The target was a DF family (seleno)protein from an unclassified Streptomyces.

Target sequence: MNVEVLVIPDCPHSEPAAARVRQVLTELGLDDVEVSTRVITDQVQAERTGFTGSPTLLIDGHDPFTEPGRQAGLACRVYRTPDGFSGLPSPGQLRQALTSEPSQTRGDTRTGRVHEGKHGP

Starting minibinder sequence: SKDLIFASNLIGELDYIIDWLEENGVDKKGLRSAKKLRKKFKELKRKGTANKKDMMKDFIELLESLQ

This is the structural model for those sequences.
């Protein structure tokens, strides 16, 4: 799994976004996942990368928060979270996105099934 | 021209916030603040005084106020 945080220059959400992603990865036991930051500097680059405002998160090249009608471009990104509008996705939204993108070759193949933990169908 | 493109893109983000707040929210203070900022960005764009860093700072401050 490859995670990229796309930002514009001087975005105050740059480090907070990367830090939140790393924190959630740690909570999920995905400490081996590399998190990189890429700076988007012009409209053409934004359009080519699917950057829809700073920060945009790409998981294996896919934006898990993409929405119909959202335009690629140099902008600030808005996320609608359970707590309202934010410049960052919530930790819960990140957990869902990082577990919904099937790119884990480490294979957490022993989760749940190796434990005695059955919780009925 | 980057500043004008950025202004246009942020006005679009503000349109989204405003439309959602009008349809779904009871946050009159937040709606008023978002409308005020959209008006400011439209004026900056029209006057040719749009500045990316300043608009980004103002937009982020609005988002923080809506939380």
């Amino acid at each position: 799994m490859n995670v990229e945080v796309l930002v514009i220059p001087d975005c105050p959400h740059s480090e907070p976004a990367a830090a939140r992603v790393r924190q959630v990865l740690t909570e999920l036991g995905l400490d081996d996942v590399e998190v990189s930051t890429r700076v988007i500097t012009d409209q053409v680059q934004a359009e080519r990368t699917g950057f829809t405002g700073s920060p945009t998160l790409l998981i294996d090249g896919h934006d898990p928060f993409t929405e119909p009608g959202r335009q690629a471009g140099l902008a600030c990104r808005v996320y609608r979270t359970p707590d309202g509008f934010s410049g960052l996705p919530s930790p819960g939204q990140l957990r869902q996105a990082l577990t919904s993108e099937p790119s884990q070759t480490r294979g957490d193949t022993r989760t749940g099934r190796v434990h005695e933990g059955k919780h009925g169908p | 021209s980057k500043d004008l493109i950025f202004a246009s893109n942020l006005i679009g983000e503000l349109d989204y916030i405003i439309d959602w707040l009008e349809e779904n929210g009871v946050d009159k203070k937040g709606l008023r603040s978002a409308k005020k900022l959209r008006k400011k960005f439209k004026e900056l764009k029209r006057k040719g005084t749009a500045n990316k860093k300043d608009m980004m700072k103002d937009f982020i401050e609005l988002l923080e106020s809506l939380q």

All structures and binding outcomes here were predicted by a model, and none was measured experimentally.

## Candidate 1: positions 13 and 66

The predicted effect of Glu13Gln/Leu66Tyr was stronger binding, and this became the working design. On binder helix 1, Gln13 traded glutamate's salt bridge with target Arg70 for hydrogen bonds to that arginine and the target's Thr52 backbone. On helix 3, Tyr66 lay against target Phe85 as leucine had, now offering an aromatic face. Either replacement could have been responsible.

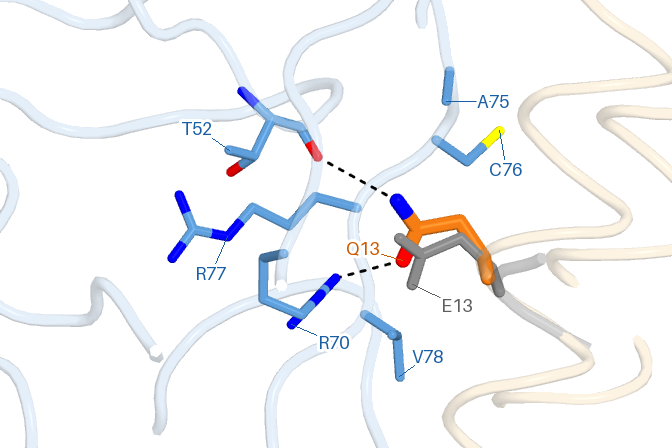
Glu13Gln, with the old side chain gray, the new one orange, and target residues including Thr52 and Arg70 blue. Dashes in these pictures mark polar contacts in a single prediction; the text goes by what most predictions agree on, which may be fewer bonds.

## Candidate 2: positions 17 and 21

With Ile17Lys/Leu21Ile introduced, predicted affinity fell. Both positions still touched target Phe85, but Lys17 lost isoleucine's contact with target Val78. A charge plausibly suited this hydrophobic patch poorly, although its effect was not isolated.

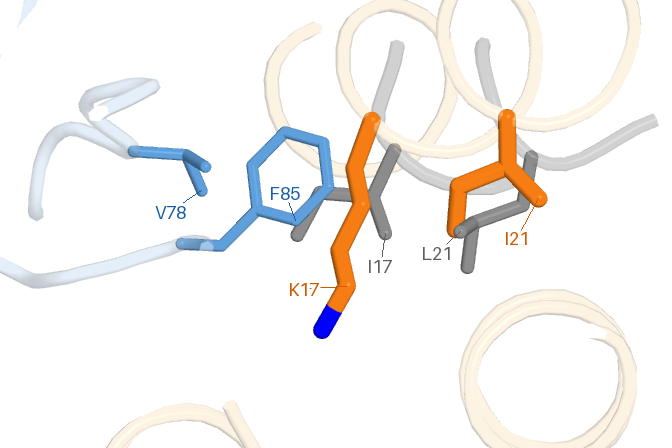
Ile17Lys/Leu21Ile beside target Val78 and Phe85.

## Candidate 3: positions 2 and 20

Built into the working design, Lys2Met/Trp20Tyr tightened modelled binding and was carried forward. Met2 gave up lysine's hydrogen bond to the target's Thr41 backbone and settled against target Leu74, a natural partner for a nonpolar chain. Tyr20 retained tryptophan's contacts with target Arg80 and Phe85. Neither could be credited separately.

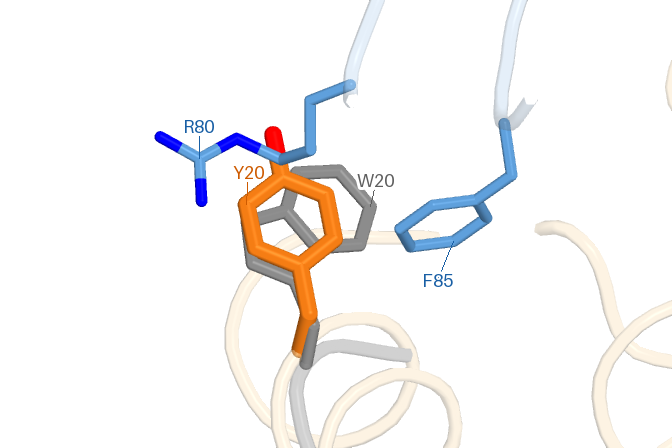
Trp20Tyr beside target Arg80 and Phe85.

## Candidate 4: position 66

Carrying Tyr66Lys, the binder was predicted to bind far worse than the working design. Tyrosine had rested on target Phe85, whereas lysine only grazed the target's Asp83 and Phe85. A flexible, charged chain was apparently a poor substitute for the ring, even with an acid nearby.

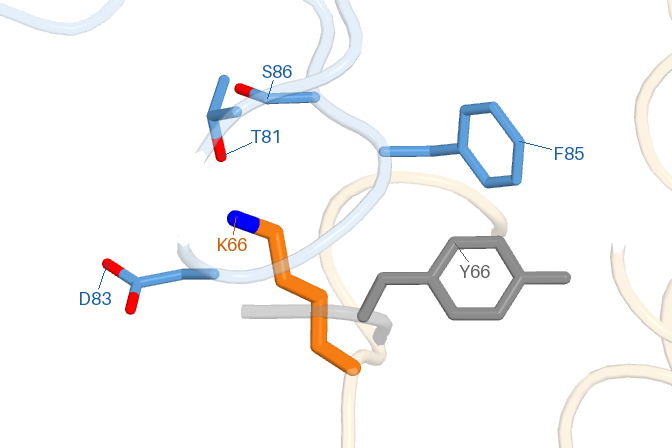
Tyr66Lys with target Thr81, Asp83, Phe85 and Ser86.

## Candidate 5: positions 4 and 66

Next to the working design, Leu4Met/Tyr66Leu bound far worse in the model. Neither residue at position 4 made lasting target contact. Leu66 still met target Phe85, but without an aromatic ring, and binder Gln13 lost its hydrogen bond to target Arg70. Position 66, lying in the interface, was the likelier cause.

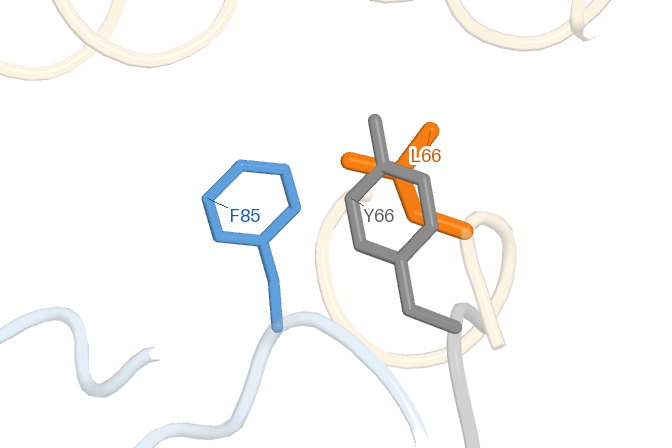
Tyr66Leu beside target Phe85.

## Candidate 6: positions 17 and 59

Per the model, Ile17Leu/Phe59Leu lowered affinity sharply. Leu17 kept isoleucine's contact with target Phe85 but no longer reached target Val78, while Leu59 met the target's Cys76 and Val78 with a smaller side chain than before. Both replacements were hydrophobic, suggesting that shape mattered around this valine.

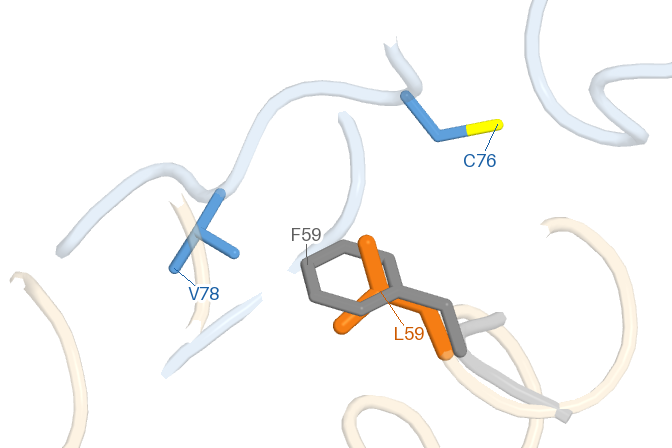
Phe59Leu beside target Cys76 and Val78.

## Candidate 7: positions 28 and 66

The expected effect of Lys28Arg/Tyr66Leu was weaker binding. Position 28, on binder helix 2, stayed clear of the target with either residue. Leucine again replaced the ring against target Phe85, which seemed the more plausible source of the loss.

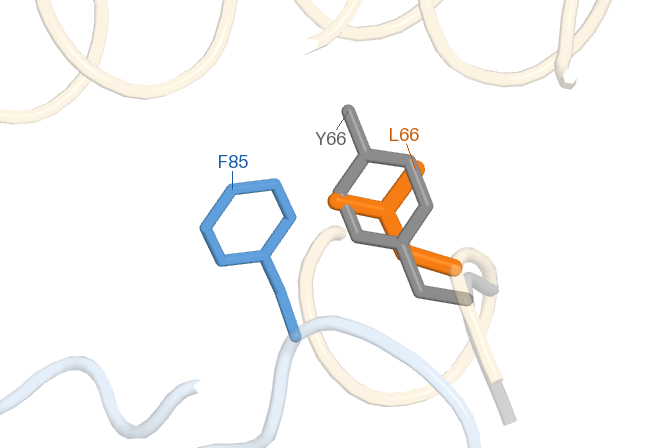
Tyr66Leu with target Phe85.

## Candidate 8: positions 5 and 20

With Ile5Gln/Tyr20Lys introduced, computed affinity held roughly steady, and the pair was not adopted. Gln5 lay against target Gln43 as isoleucine had. Lys20 kept tyrosine's contacts with target Arg80 and Phe85 despite the neighbouring positive charge, perhaps because its methylenes supplied enough packing surface.

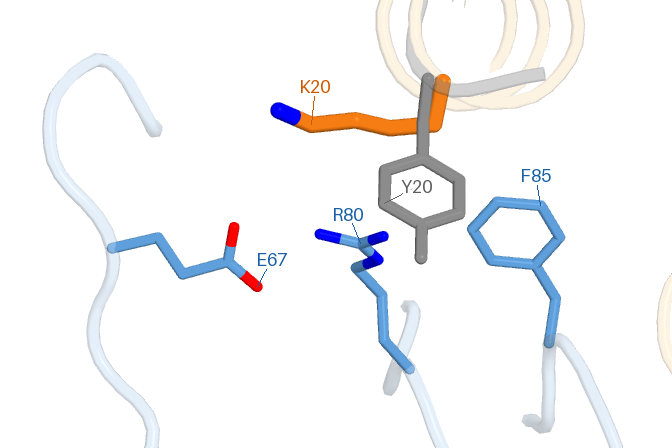
Tyr20Lys with target Glu67, Arg80 and Phe85.

## Candidate 9: position 66

Made alone in the working design, Tyr66Leu greatly loosened predicted binding. Leucine still touched target Phe85, but hydrogen bonds from binder Gln13 to target Arg70 and from binder Gln67 to the target's Phe85 backbone disappeared. This isolated the value of Tyr66, whose ring may have both packed better and steadied the wider interface.

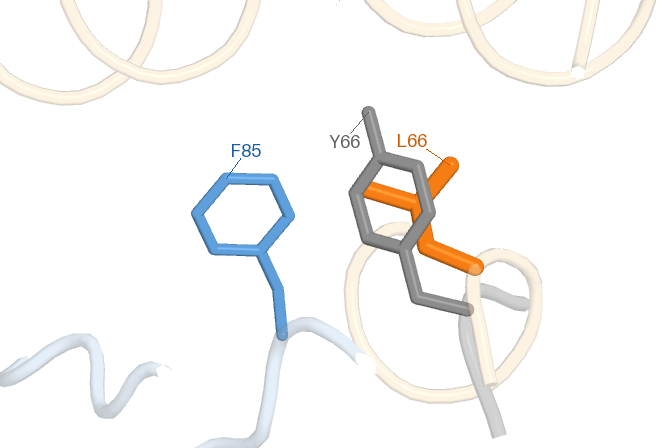
Tyr66Leu next to the target's Phe85.

## Candidate 10: position 10

Carrying Leu10Gln, the binder was predicted to bind better, and it became the working design. Gln10 preserved leucine's packing against target Ala75 and Cys76 and added a hydrogen bond to the latter's backbone. Binder Gln13 shifted its own backbone bond from target Cys76 to Val78. Two amides probably satisfied this loop's backbone better than one.

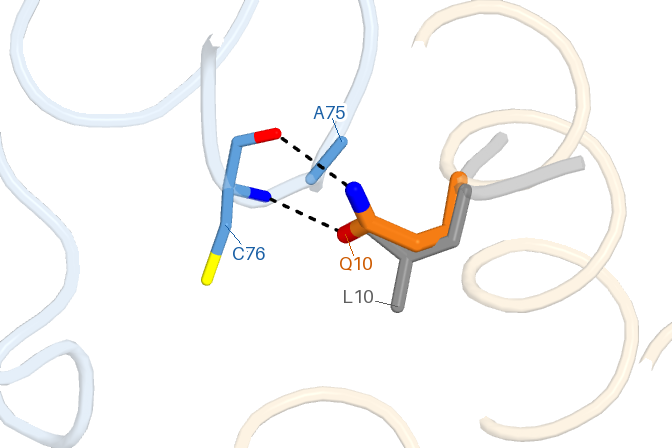
Leu10Gln beside target Ala75 and Cys76.

## Candidate 11: position 6

Compared with the working design, Phe6His bound about equally well in the model and was not kept. Phenylalanine had leaned on target Leu74 and Ala75. Histidine retained the alanine contact and hydrogen-bonded to the leucine's backbone, seemingly an even trade.

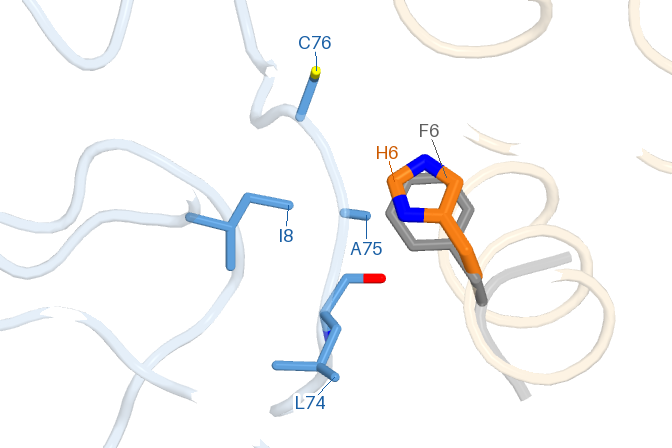
Phe6His with target Ile8, Leu74, Ala75 and Cys76.

## Candidate 12: position 9

According to the model, Asn9Tyr probably left affinity unchanged, so asparagine stayed. Tyrosine maintained the hydrogen bond to target Gln43 and lost the one to the target's Leu74 backbone. New packing against target Gln43 and Ala72 may have compensated.

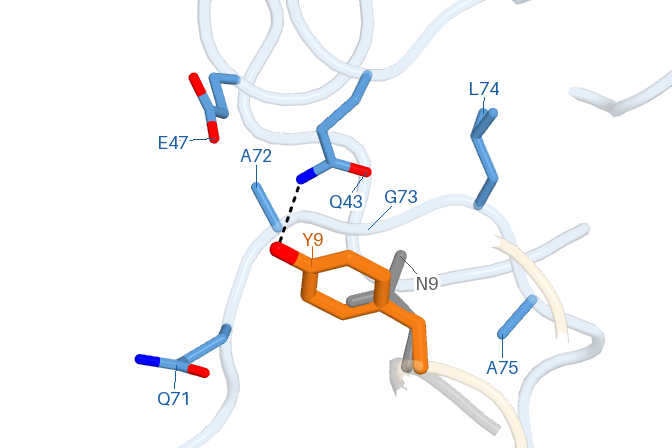
Asn9Tyr with target residues including Gln43, Ala72, Gly73 and Leu74.

## Candidate 13: position 10

The predicted effect of Gln10Arg was much weaker binding. Glutamine had fitted against target Ala75 and Cys76, but the arginine variant could not be placed reliably, leaving no new contacts to interpret. Excess length or charge was only a possible explanation.

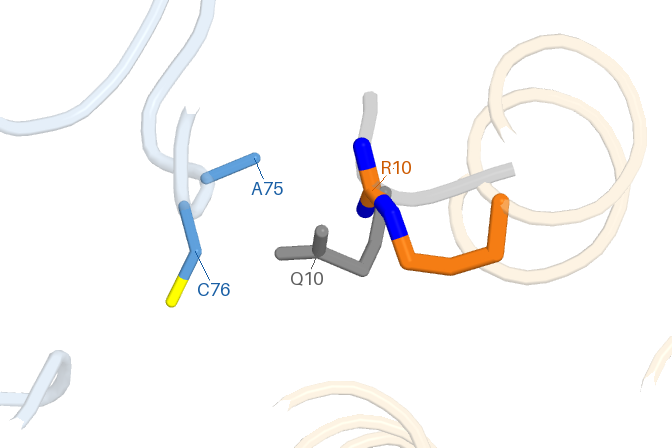
Gln10Arg with target Ala75 and Cys76.

## Candidate 14: positions 13 and 67

With Gln13Ala/Gln67Asp in place, modelled affinity dropped. Alanine could not reproduce glutamine's hydrogen bonds to target Arg70 and the target backbone at Thr52 and Val78. At the binder's C-terminus, Asp67 lost the bond to target Ser86. Both losses could have contributed.

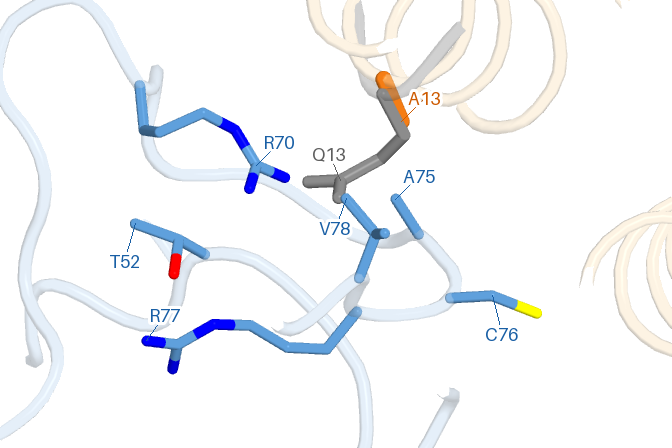
Gln13Ala with target residues including Thr52, Arg70 and Val78.

## Candidate 15: positions 16 and 21

Introduced into the working design, Tyr16Phe/Leu21Glu weakened predicted binding. Phe16 retained the ring's packing but lacked the hydroxyl for hydrogen bonds to target Glu67 and Arg80. Glu21 put a charged residue where leucine had met target Phe85. Either change was a plausible cost.

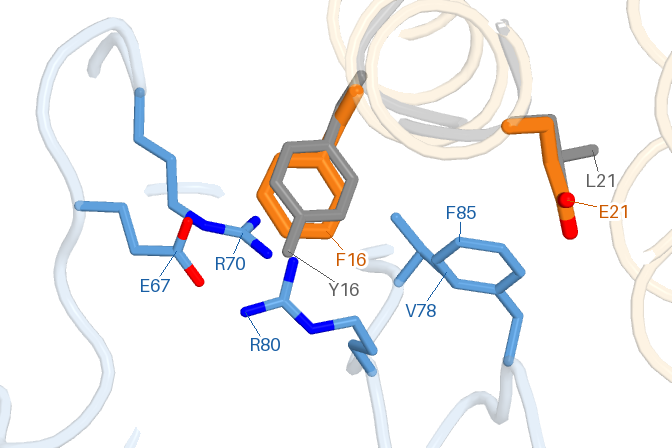
Tyr16Phe/Leu21Glu with target Glu67, Arg70, Val78, Arg80 and Phe85.

## Candidate 16: positions 20 and 59

Bearing Tyr20Glu/Phe59Tyr, the binder was expected to bind worse than the working design. Glu20 kept tyrosine's packing partners and gained a salt bridge to target Arg80, but also approached the target's acidic Glu67. Tyr59 retained target Cys76 and lost target Val78. Charge repulsion or a hydroxyl in nonpolar surroundings may have outweighed the bridge.

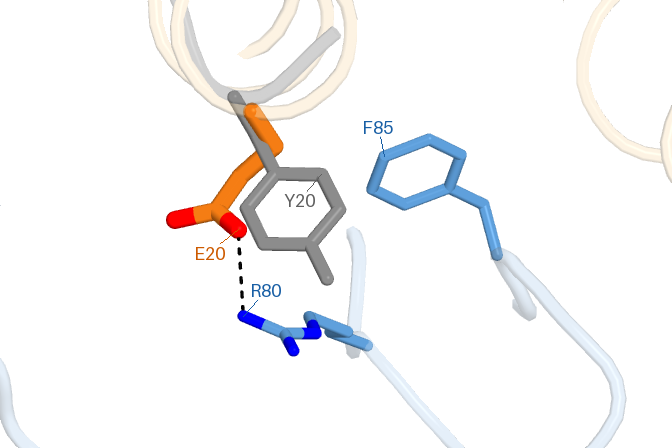
Tyr20Glu beside target Arg80 and Phe85.

## Candidate 17: positions 20 and 53

Set against the working design, Tyr20Val/Lys53Arg had similar predicted affinity and was not retained. Valine still reached target Arg80 and Phe85, suggesting that position 20 needed no ring. Arg53, like the lysine before it, merely brushed target Asp10.

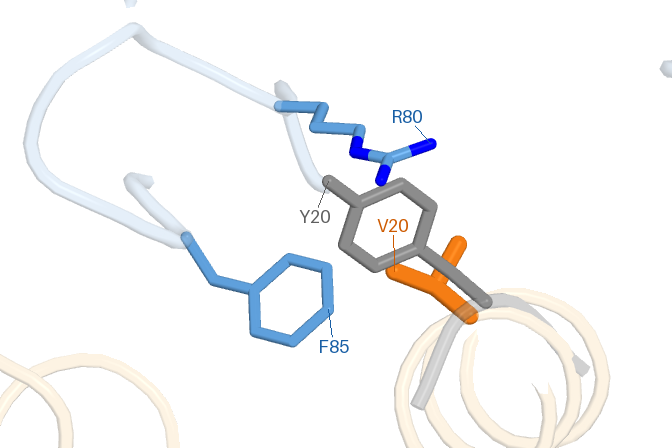
Tyr20Val beside target Arg80 and Phe85.

## Candidate 18: positions 16 and 63

In the model, Tyr16Asp/Leu63Tyr lowered affinity greatly. Asp16 formed a salt bridge with target Arg70 but surrendered tyrosine's packing and its hydrogen bonds to target Glu67 and Arg80. Tyr63 reached the target's His13, Ser86 and Gly87 as well as Val78, leucine's old partner. The loss at position 16 offered one explanation, though added bulk at 63 could also have hurt.

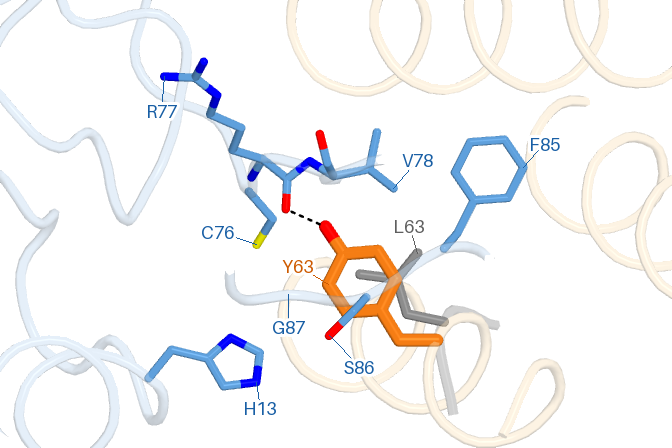
Leu63Tyr with target residues including His13, Val78, Ser86 and Gly87.

## Candidate 19: positions 10 and 16

The computed effect of Gln10Trp/Tyr16Gln was far weaker binding. Trp10 still covered target Ala75 and Cys76 but lacked glutamine's backbone hydrogen bond. Gln16 lost tyrosine's contacts and only skimmed target Gly69, while binder Gln13 lost its bonds to target Thr52 and Arg70. Together, the replacements seemed to disrupt the polar contacts along helix 1.

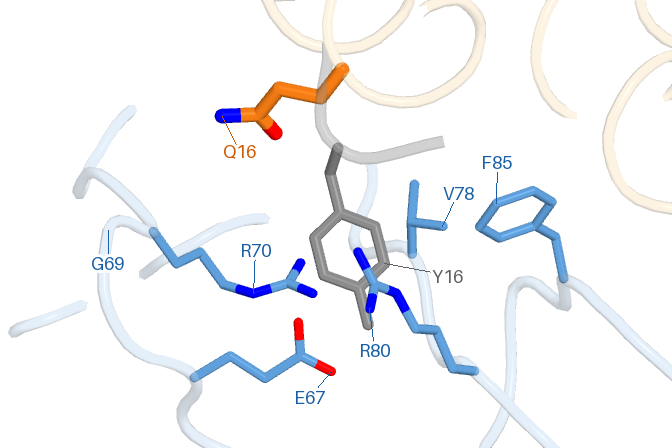
Tyr16Gln with target residues including Glu67, Gly69, Arg70 and Arg80.

## What the predictions favored

The best design was candidate 10, carrying Lys2Met/Leu10Gln/Glu13Gln/Trp20Tyr/Leu66Tyr. It was predicted to bind far better than the starting minibinder, with a confidently modelled interface.

Final sequence: SMDLIFASNQIGQLDYIIDYLEENGVDKKGLRSAKKLRKKFKELKRKGTANKKDMMKDFIELLESYQ

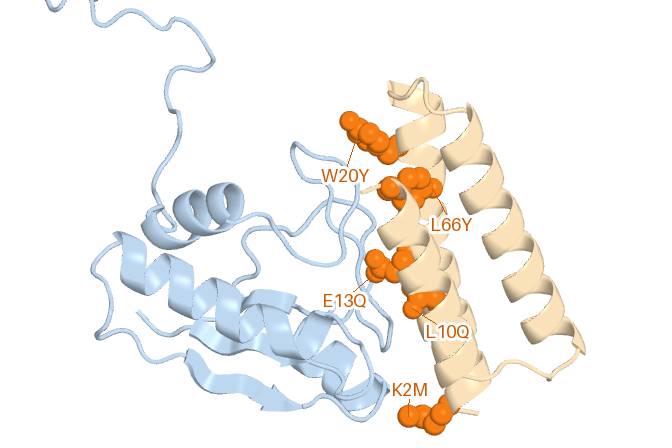
The final complex, with the target pale blue, the binder pale orange, and side chains that differ from the start as orange spheres.

The predictions favored a binder that laid helices 1 and 3 across a target surface made mostly of loops. On helix 1, they favored neutral amides able to bond to the target backbone: glutamine at position 10, which was tested alone, and probably at 13, which changed only in pairs. They also favored tyrosine at binder position 66, against target Phe85, and probably at 16, where the ring packed while the hydroxyl reached target Glu67 and Arg80.

Around the target's Cys76, Val78 and Phe85, the best design kept the binder's hydrophobic Ile17, Leu21, Phe59 and Leu63. Every candidate altering these lost predicted affinity, though always with two replacements at once. Binder positions 5, 6, 9, 20 and 53 were more permissive.

The predictions argued most directly against leucine or lysine at binder position 66 and arginine at 10. More tentatively, they disfavored removing hydrogen-bonding groups at 13 or 16, placing charges at 17 or 21, and trading a well-seated ring for a salt bridge.